Client: What surface does this minibinder cover on its target, a phage tail protein from Rodentibacter pneumotropicus?

Target sequence: MIQTYFIEFNDIFGTNSGLGGYGQKQLTWATSFIGKPIVFGSITTSLEDYHDAGVNILTKSTNTTLYWYNYEHGHPNQGLSRLQFLAIGRWK

Starting binder: MSELERHARILLRFVRANGQSSQAVFLGRIFLKIHYADEGDDSVTDEALEAEARRLIRELGYSELL

Computed backbone of the complex, before any changes:
Amino acid sequence: MIQTYFIEFNDIFGTNSGLGGYGQKQLTWATSFIGKPIVFGSITTSLEDYHDAGVNILTKSTNTTLYWYNYEHGHPNQGLSRLQFLAIGRWK
Amino acid sequence: MSELERHARILLRFVRANGQSSQAVFLGRIFLKIHYADEGDDSVTDEALEAEARRLIRELGYSELL
Repeated sequence: MIQTYFIEFNDIFGTNSGLGGYGQKQLTWATSFIGKPIVFGSITTSLEDYHDAGVNILTKSTNTTLYWYNYEHGHPNQGLSRLQFLAIGRWK
Repeated sequence: MSELERHARILLRFVRANGQSSQAVFLGRIFLKIHYADEGDDSVTDEALEAEARRLIRELGYSELL
């Protein structure tokens, strides 16, 4: 089974709140897998110098829940950003 | 459209949209292995999975990813 998840936001990275913030994020898959899926994650931004931005998917993620951080270590700039997740896993 | 084809299209759209073209066959093989495991078939060889992944990529109109 394949599930995709897309999250768009226009936040300033490095804040204490929102999708651009430091906090750990989570989502629940629309359909639970029967084991931990293989997950690929990326972030894209409208700012061309965002070479220090990324996504760190946490090993504590489960068959139901994805946990991650997204970060930017360069400049605290605002731009249109998109998180992109692909999950491949067992369903039955 | 079959459930296999529906999921294959979701995968291939993601791969193309994210500049992961070199990963299409690899991810297709992983997807097919998991798909057959869900159907109770763990006997499919890696060679057969790769051949099927390449066939699906061509048949679904994603030949630029090969």

Consultant: Two of its helices lie across a largely hydrophobic face of strands and reach the loop ending the target chain. All structures and outcomes here come from computed models, not measurements.

Client: Each mutant is built on the best binder so far, the parent. What does p.Glu39Tyr do?

Consultant: Computed binding stays about level, so the parent stands. Glu39, on binder helix 2, forms a salt bridge with target Lys92. Tyrosine hydrogen-bonds to that lysine and rests against it, apparently an even trade.

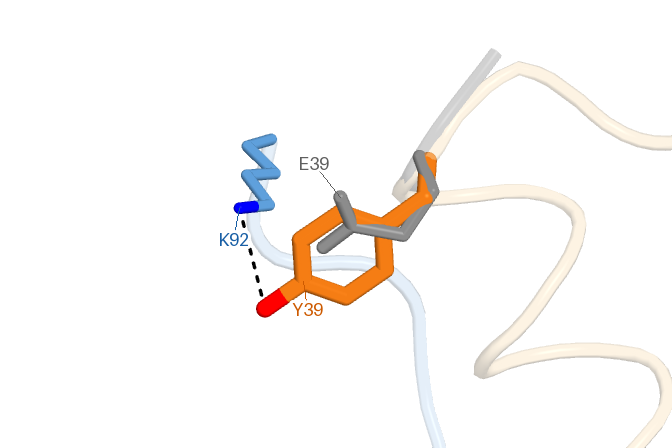
The p.Glu39Tyr site beside target Lys92, with the old side chain gray, the new one orange and target residues blue. Throughout, dashed lines are the polar contacts of just the one model drawn; some don't hold up in repeat predictions, and the text doesn't count them.

Client: And p.Leu11Asn with p.Phe14Leu, in helix 1?

Consultant: This mutant is predicted to bind worse and is dropped. In the parent, Leu11 touches target Ile2 and Leu86, while Phe14 covers target Phe6, Gln84, Phe85 and Leu86. The mutant cannot be placed reliably, but either mutation could thin that hydrophobic cover.

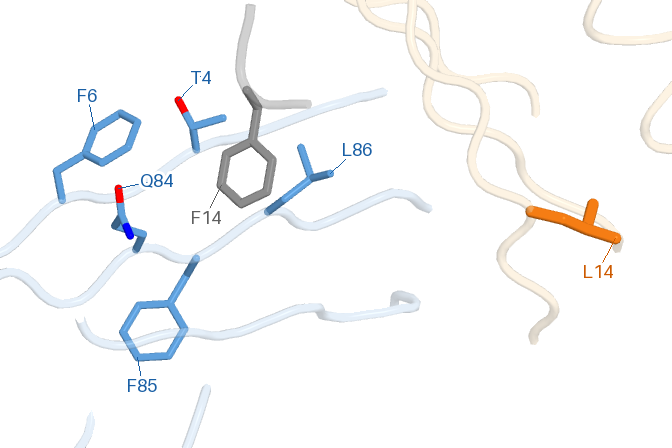
The p.Phe14Leu mutation overlaid on the parent's pose, near target Phe6, Gln84, Phe85 and Leu86.

Client: What about p.His7Gln with p.Ile34Val?

Consultant: Computed binding goes up sharply, making this the parent. In helix 1, His7 lies against target Met1 and Ile2 and hydrogen-bonds to the Ile2 backbone, whereas glutamine only grazes them. In helix 2, valine keeps isoleucine's contacts with target Ile88, Gly89 and Arg90, and binder Ile30 now reaches Ile88. The smaller residue may seat the helix better, though neither mutation is tested alone.

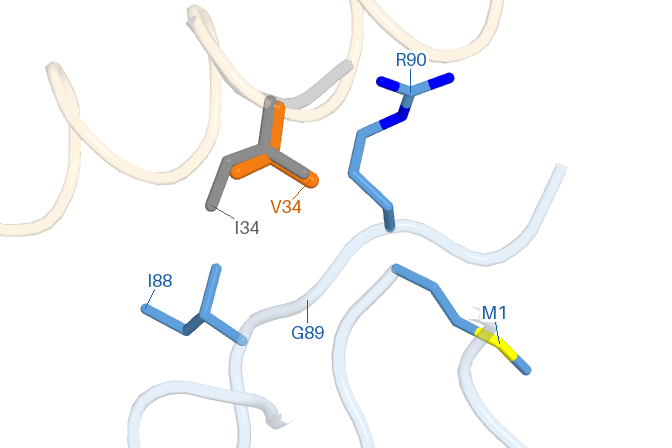
The p.Ile34Val site with target Ile88, Gly89 and Arg90.

Client: How do p.Ile10Gln and p.Ala51Arg fare?

Consultant: The mutant scores above the parent, and both mutations carry forward. Ile10, in helix 1, only brushes target Ile2 and Thr4; glutamine settles against Ile2 and hydrogen-bonds to Thr4, whose hydroxyl suits an amide. Binder position 51, in helix 3, has no lasting target contact either way, but could contribute indirectly.

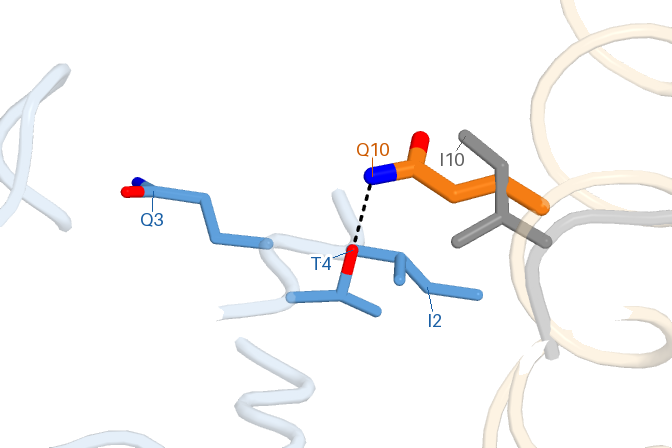
The p.Ile10Gln site with target Ile2, Gln3 and Thr4.

Client: What happens with p.Gln7Ile and p.Asp38Trp?

Consultant: Computed binding goes down steeply, so neither is kept. In the current parent, Gln7 hydrogen-bonds to the target's Ile2 backbone. Asp38, in helix 2, forms a salt bridge with target Arg90 and bonds to the backbone of Trp91 and Lys92. The mutant has no dependable pose, but its new side chains seem ill suited to these polar roles.

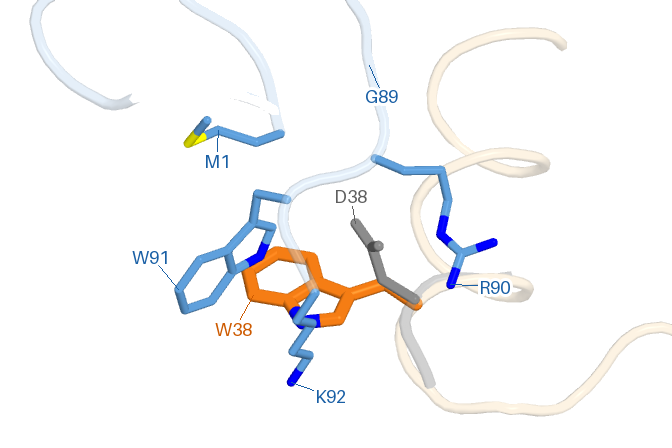
The p.Asp38Trp mutation overlaid on the parent's pose, near target Arg90, Trp91 and Lys92.

Client: And p.Leu11Val with p.Phe31Met?

Consultant: That scores far below the parent, which stays. Binder residue 11 shifts from target Leu86 to Ile2, while methionine, in helix 2, touches Ile2 as phenylalanine does. Binder Gln7 and Gln10 lose their hydrogen bonds to the target, suggesting that reshaped hydrophobic packing unsettles its polar neighbors.

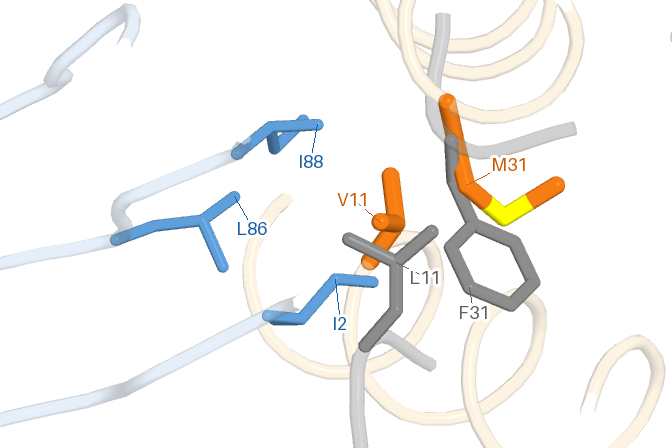
The p.Leu11Val and p.Phe31Met sites with target Ile2, Leu86 and Ile88.

Client: What of p.Val34Ile with p.Asp38Glu?

Consultant: It is predicted to bind far worse and is discarded. Isoleucine meets the same target residues as valine. The longer glutamate bonds to the backbone of target Met1 and Trp91 but lacks the Arg90 salt bridge, and binder Gln7 and Ala37 lose hydrogen bonds too. Side-chain length may matter at either site.

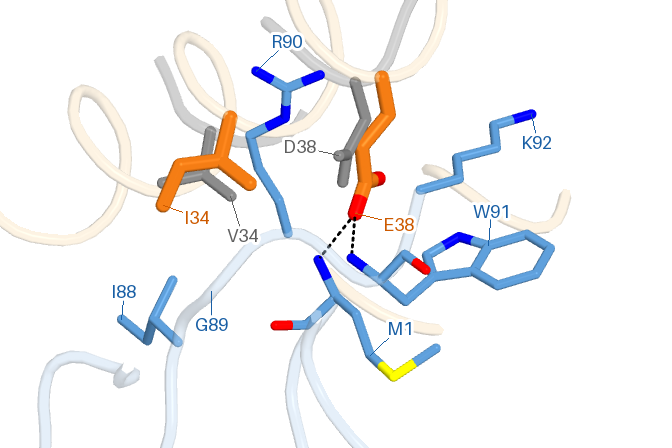
The p.Asp38Glu and p.Val34Ile sites with target Met1 and Ile88 through Lys92.

Client: How about p.Gln7Ile with p.Gln20Tyr?

Consultant: Computed binding falls a long way, and the parent holds. Gln20, in binder helix 2, only skims target Ser42, while Gln7 makes a bond to the target backbone that an isoleucine side chain cannot. That loss is a plausible cause, but the mutant has no reliable placement, and tyrosine may share responsibility.

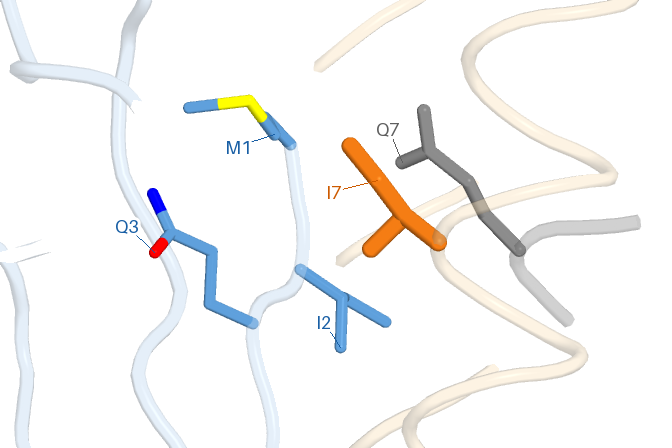
The p.Gln7Ile mutation overlaid on the parent's pose, near target Met1, Ile2 and Gln3.

Client: And p.Leu27Ala with p.Val34Ile?

Consultant: This mutant scores far below the parent and is set aside. Leu27, in helix 2, sits against target Phe40 and Leu86; alanine scarcely reaches Phe40 and Ile88, probably leaving hydrophobic surface uncovered. Isoleucine keeps valine's partners, but binder Gln7 and Asp38 lose their bonds to the backbone of target Ile2 and Lys92, respectively.

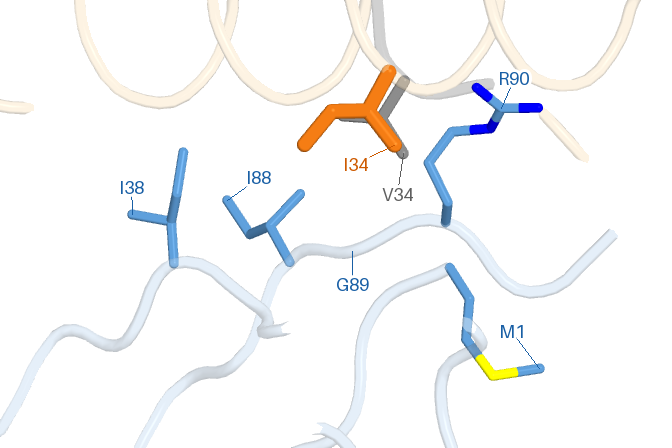
The p.Val34Ile site with target Ile38, Ile88, Gly89 and Arg90.

Client: What do p.Gln20Arg and p.Phe26Gln do?

Consultant: Computed binding hardly moves, and the parent remains. Arginine gains contact with target Phe40, while binder residue 26, also in helix 2, loses its faint touch there. Binder Phe14 picks up Phe40 but leaves target Thr4 and Phe6, so gains and losses may cancel.

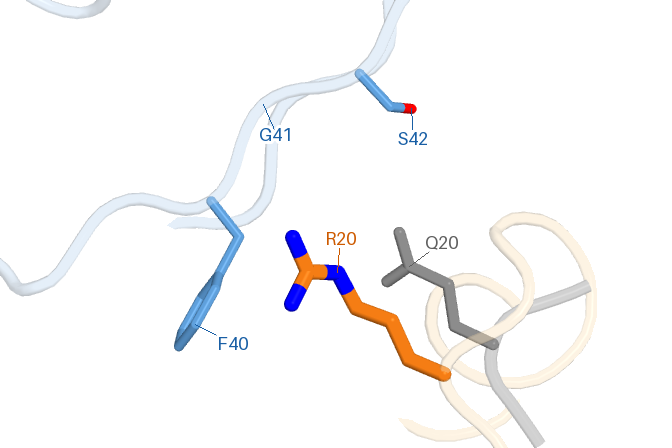
The p.Gln20Arg site with target Phe40, Gly41 and Ser42.

Client: And p.Asn18Ala, in helix 1?

Consultant: It is predicted to bind better and becomes the parent. Asparagine hydrogen-bonds to target Gln84. Alanine gives up that bond but still touches Gln84, and both it and binder Ala17 now meet target Phe6. A small side chain seems to let the helix approach that ring.

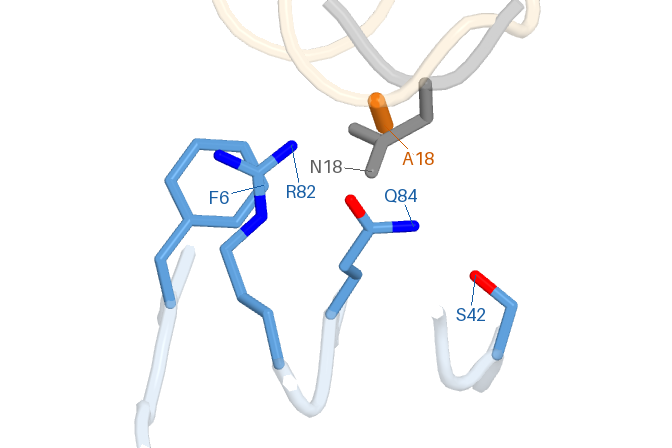
The p.Asn18Ala site with target Phe6, Arg82 and Gln84.

Client: What about p.Gln7Lys?

Consultant: Computed binding goes down, so glutamine stays. Lysine loses the hydrogen bond to the target's Ile2 backbone and only grazes that residue, although binder Leu11 gains contact with it. This single mutation suggests that a neutral amide suits the site better than a long, charged chain.

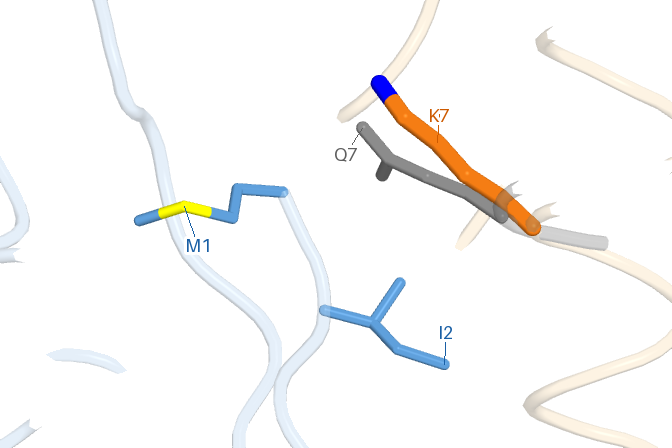
The p.Gln7Lys site with target Met1 and Ile2.

Client: And p.Ala18Ser?

Consultant: It scores about even with the parent, so alanine is retained. Serine preserves the contacts with target Phe6 and Gln84, consistent with small size being what counts. An added bond from its backbone to Gln84 brings no evident gain.

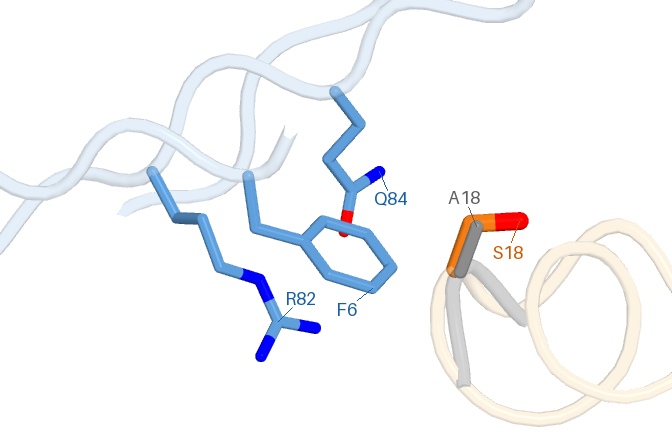
The p.Ala18Ser site with target Phe6, Arg82 and Gln84.

Client: How does p.Gln7Trp with p.Ala18His fare?

Consultant: The pair is predicted to bind far worse and is dropped. Tryptophan touches target Met1, Ile2 and Trp91 but forfeits the backbone bond. Histidine bonds to target Gln84 yet loses Phe6, as does binder Ala17, and binder backbone bonds to target Arg82 and Arg90 disappear. Bulk at either position may hold the binder away.

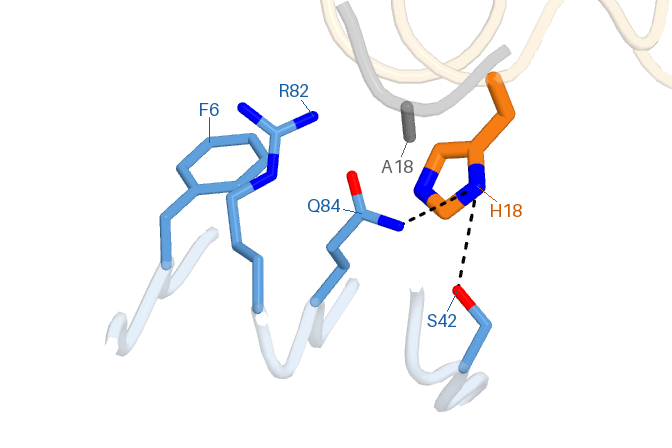
The p.Ala18His site with target Phe6, Arg82 and Gln84.

Client: What does p.Leu27Phe do?

Consultant: Computed binding is essentially unchanged, and leucine stays. Phenylalanine covers the same target residues, Phe40 and Leu86, so this patch appears to accept either large hydrophobic side chain.

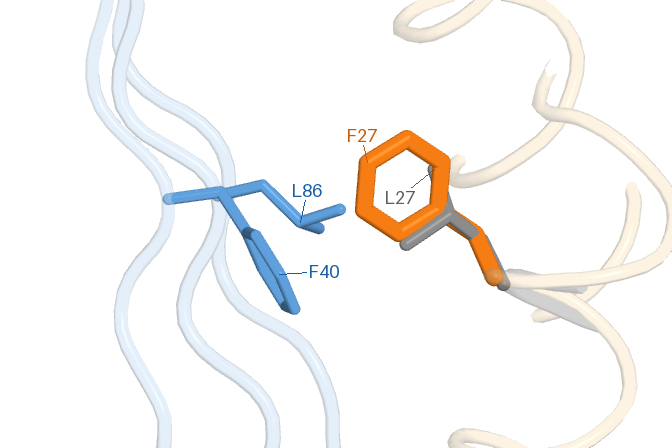
The p.Leu27Phe site with target Phe40 and Leu86.

Client: And p.Gln7His with p.Val34Ile?

Consultant: Restoring these starting residues scores below the parent, so neither is adopted. Histidine rests on target Met1 without glutamine's bond to the Ile2 backbone, which may account for some loss. Isoleucine shares valine's target partners, so those contacts reveal no cost of its own.

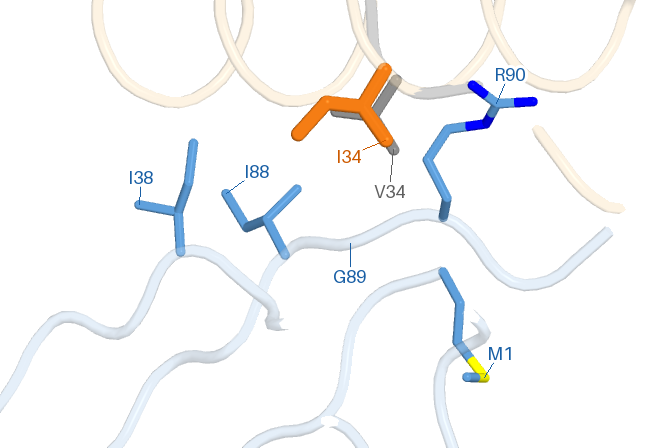
The p.Val34Ile site with target Met1, Ile88, Gly89 and Arg90.

Client: Which design comes out best?

Consultant: The one carrying p.His7Gln, p.Ile10Gln, p.Asn18Ala, p.Ile34Val and p.Ala51Arg. It is predicted to bind far better than the start, with a confidently modeled interface.

Final binder: MSELERQARQLLRFVRAAGQSSQAVFLGRIFLKVHYADEGDDSVTDEALEREARRLIRELGYSELL

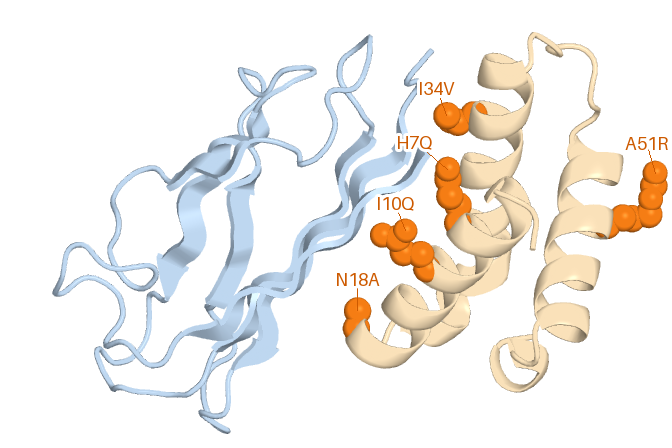
The whole final complex, with the target pale blue, the binder pale orange and side chains that differ from the start as orange spheres.

Client: So what does this target want from a binder?

Consultant: The predictions favor a hydrophobic center, with binder Leu11, Phe14, Phe31 and leucine or phenylalanine at 27 covering target Ile2, Phe6, Phe40 and Leu86. Around it they favor polar partners: binder Gln7 for the target's Ile2 backbone, Gln10 for target Thr4, and Asp38 for target Arg90 and the adjoining backbone. Small residues suit binder position 18, alanine or serine beside target Phe6, and probably 34, valine against target Gly89.

They disfavor shrinking the central hydrophobic residues, replacing Gln7 or Asp38, and adding bulk at 18 or 34. Much of that rests on paired mutations, so the clearest individual preferences are glutamine over lysine at 7 and alanine over asparagine at 18.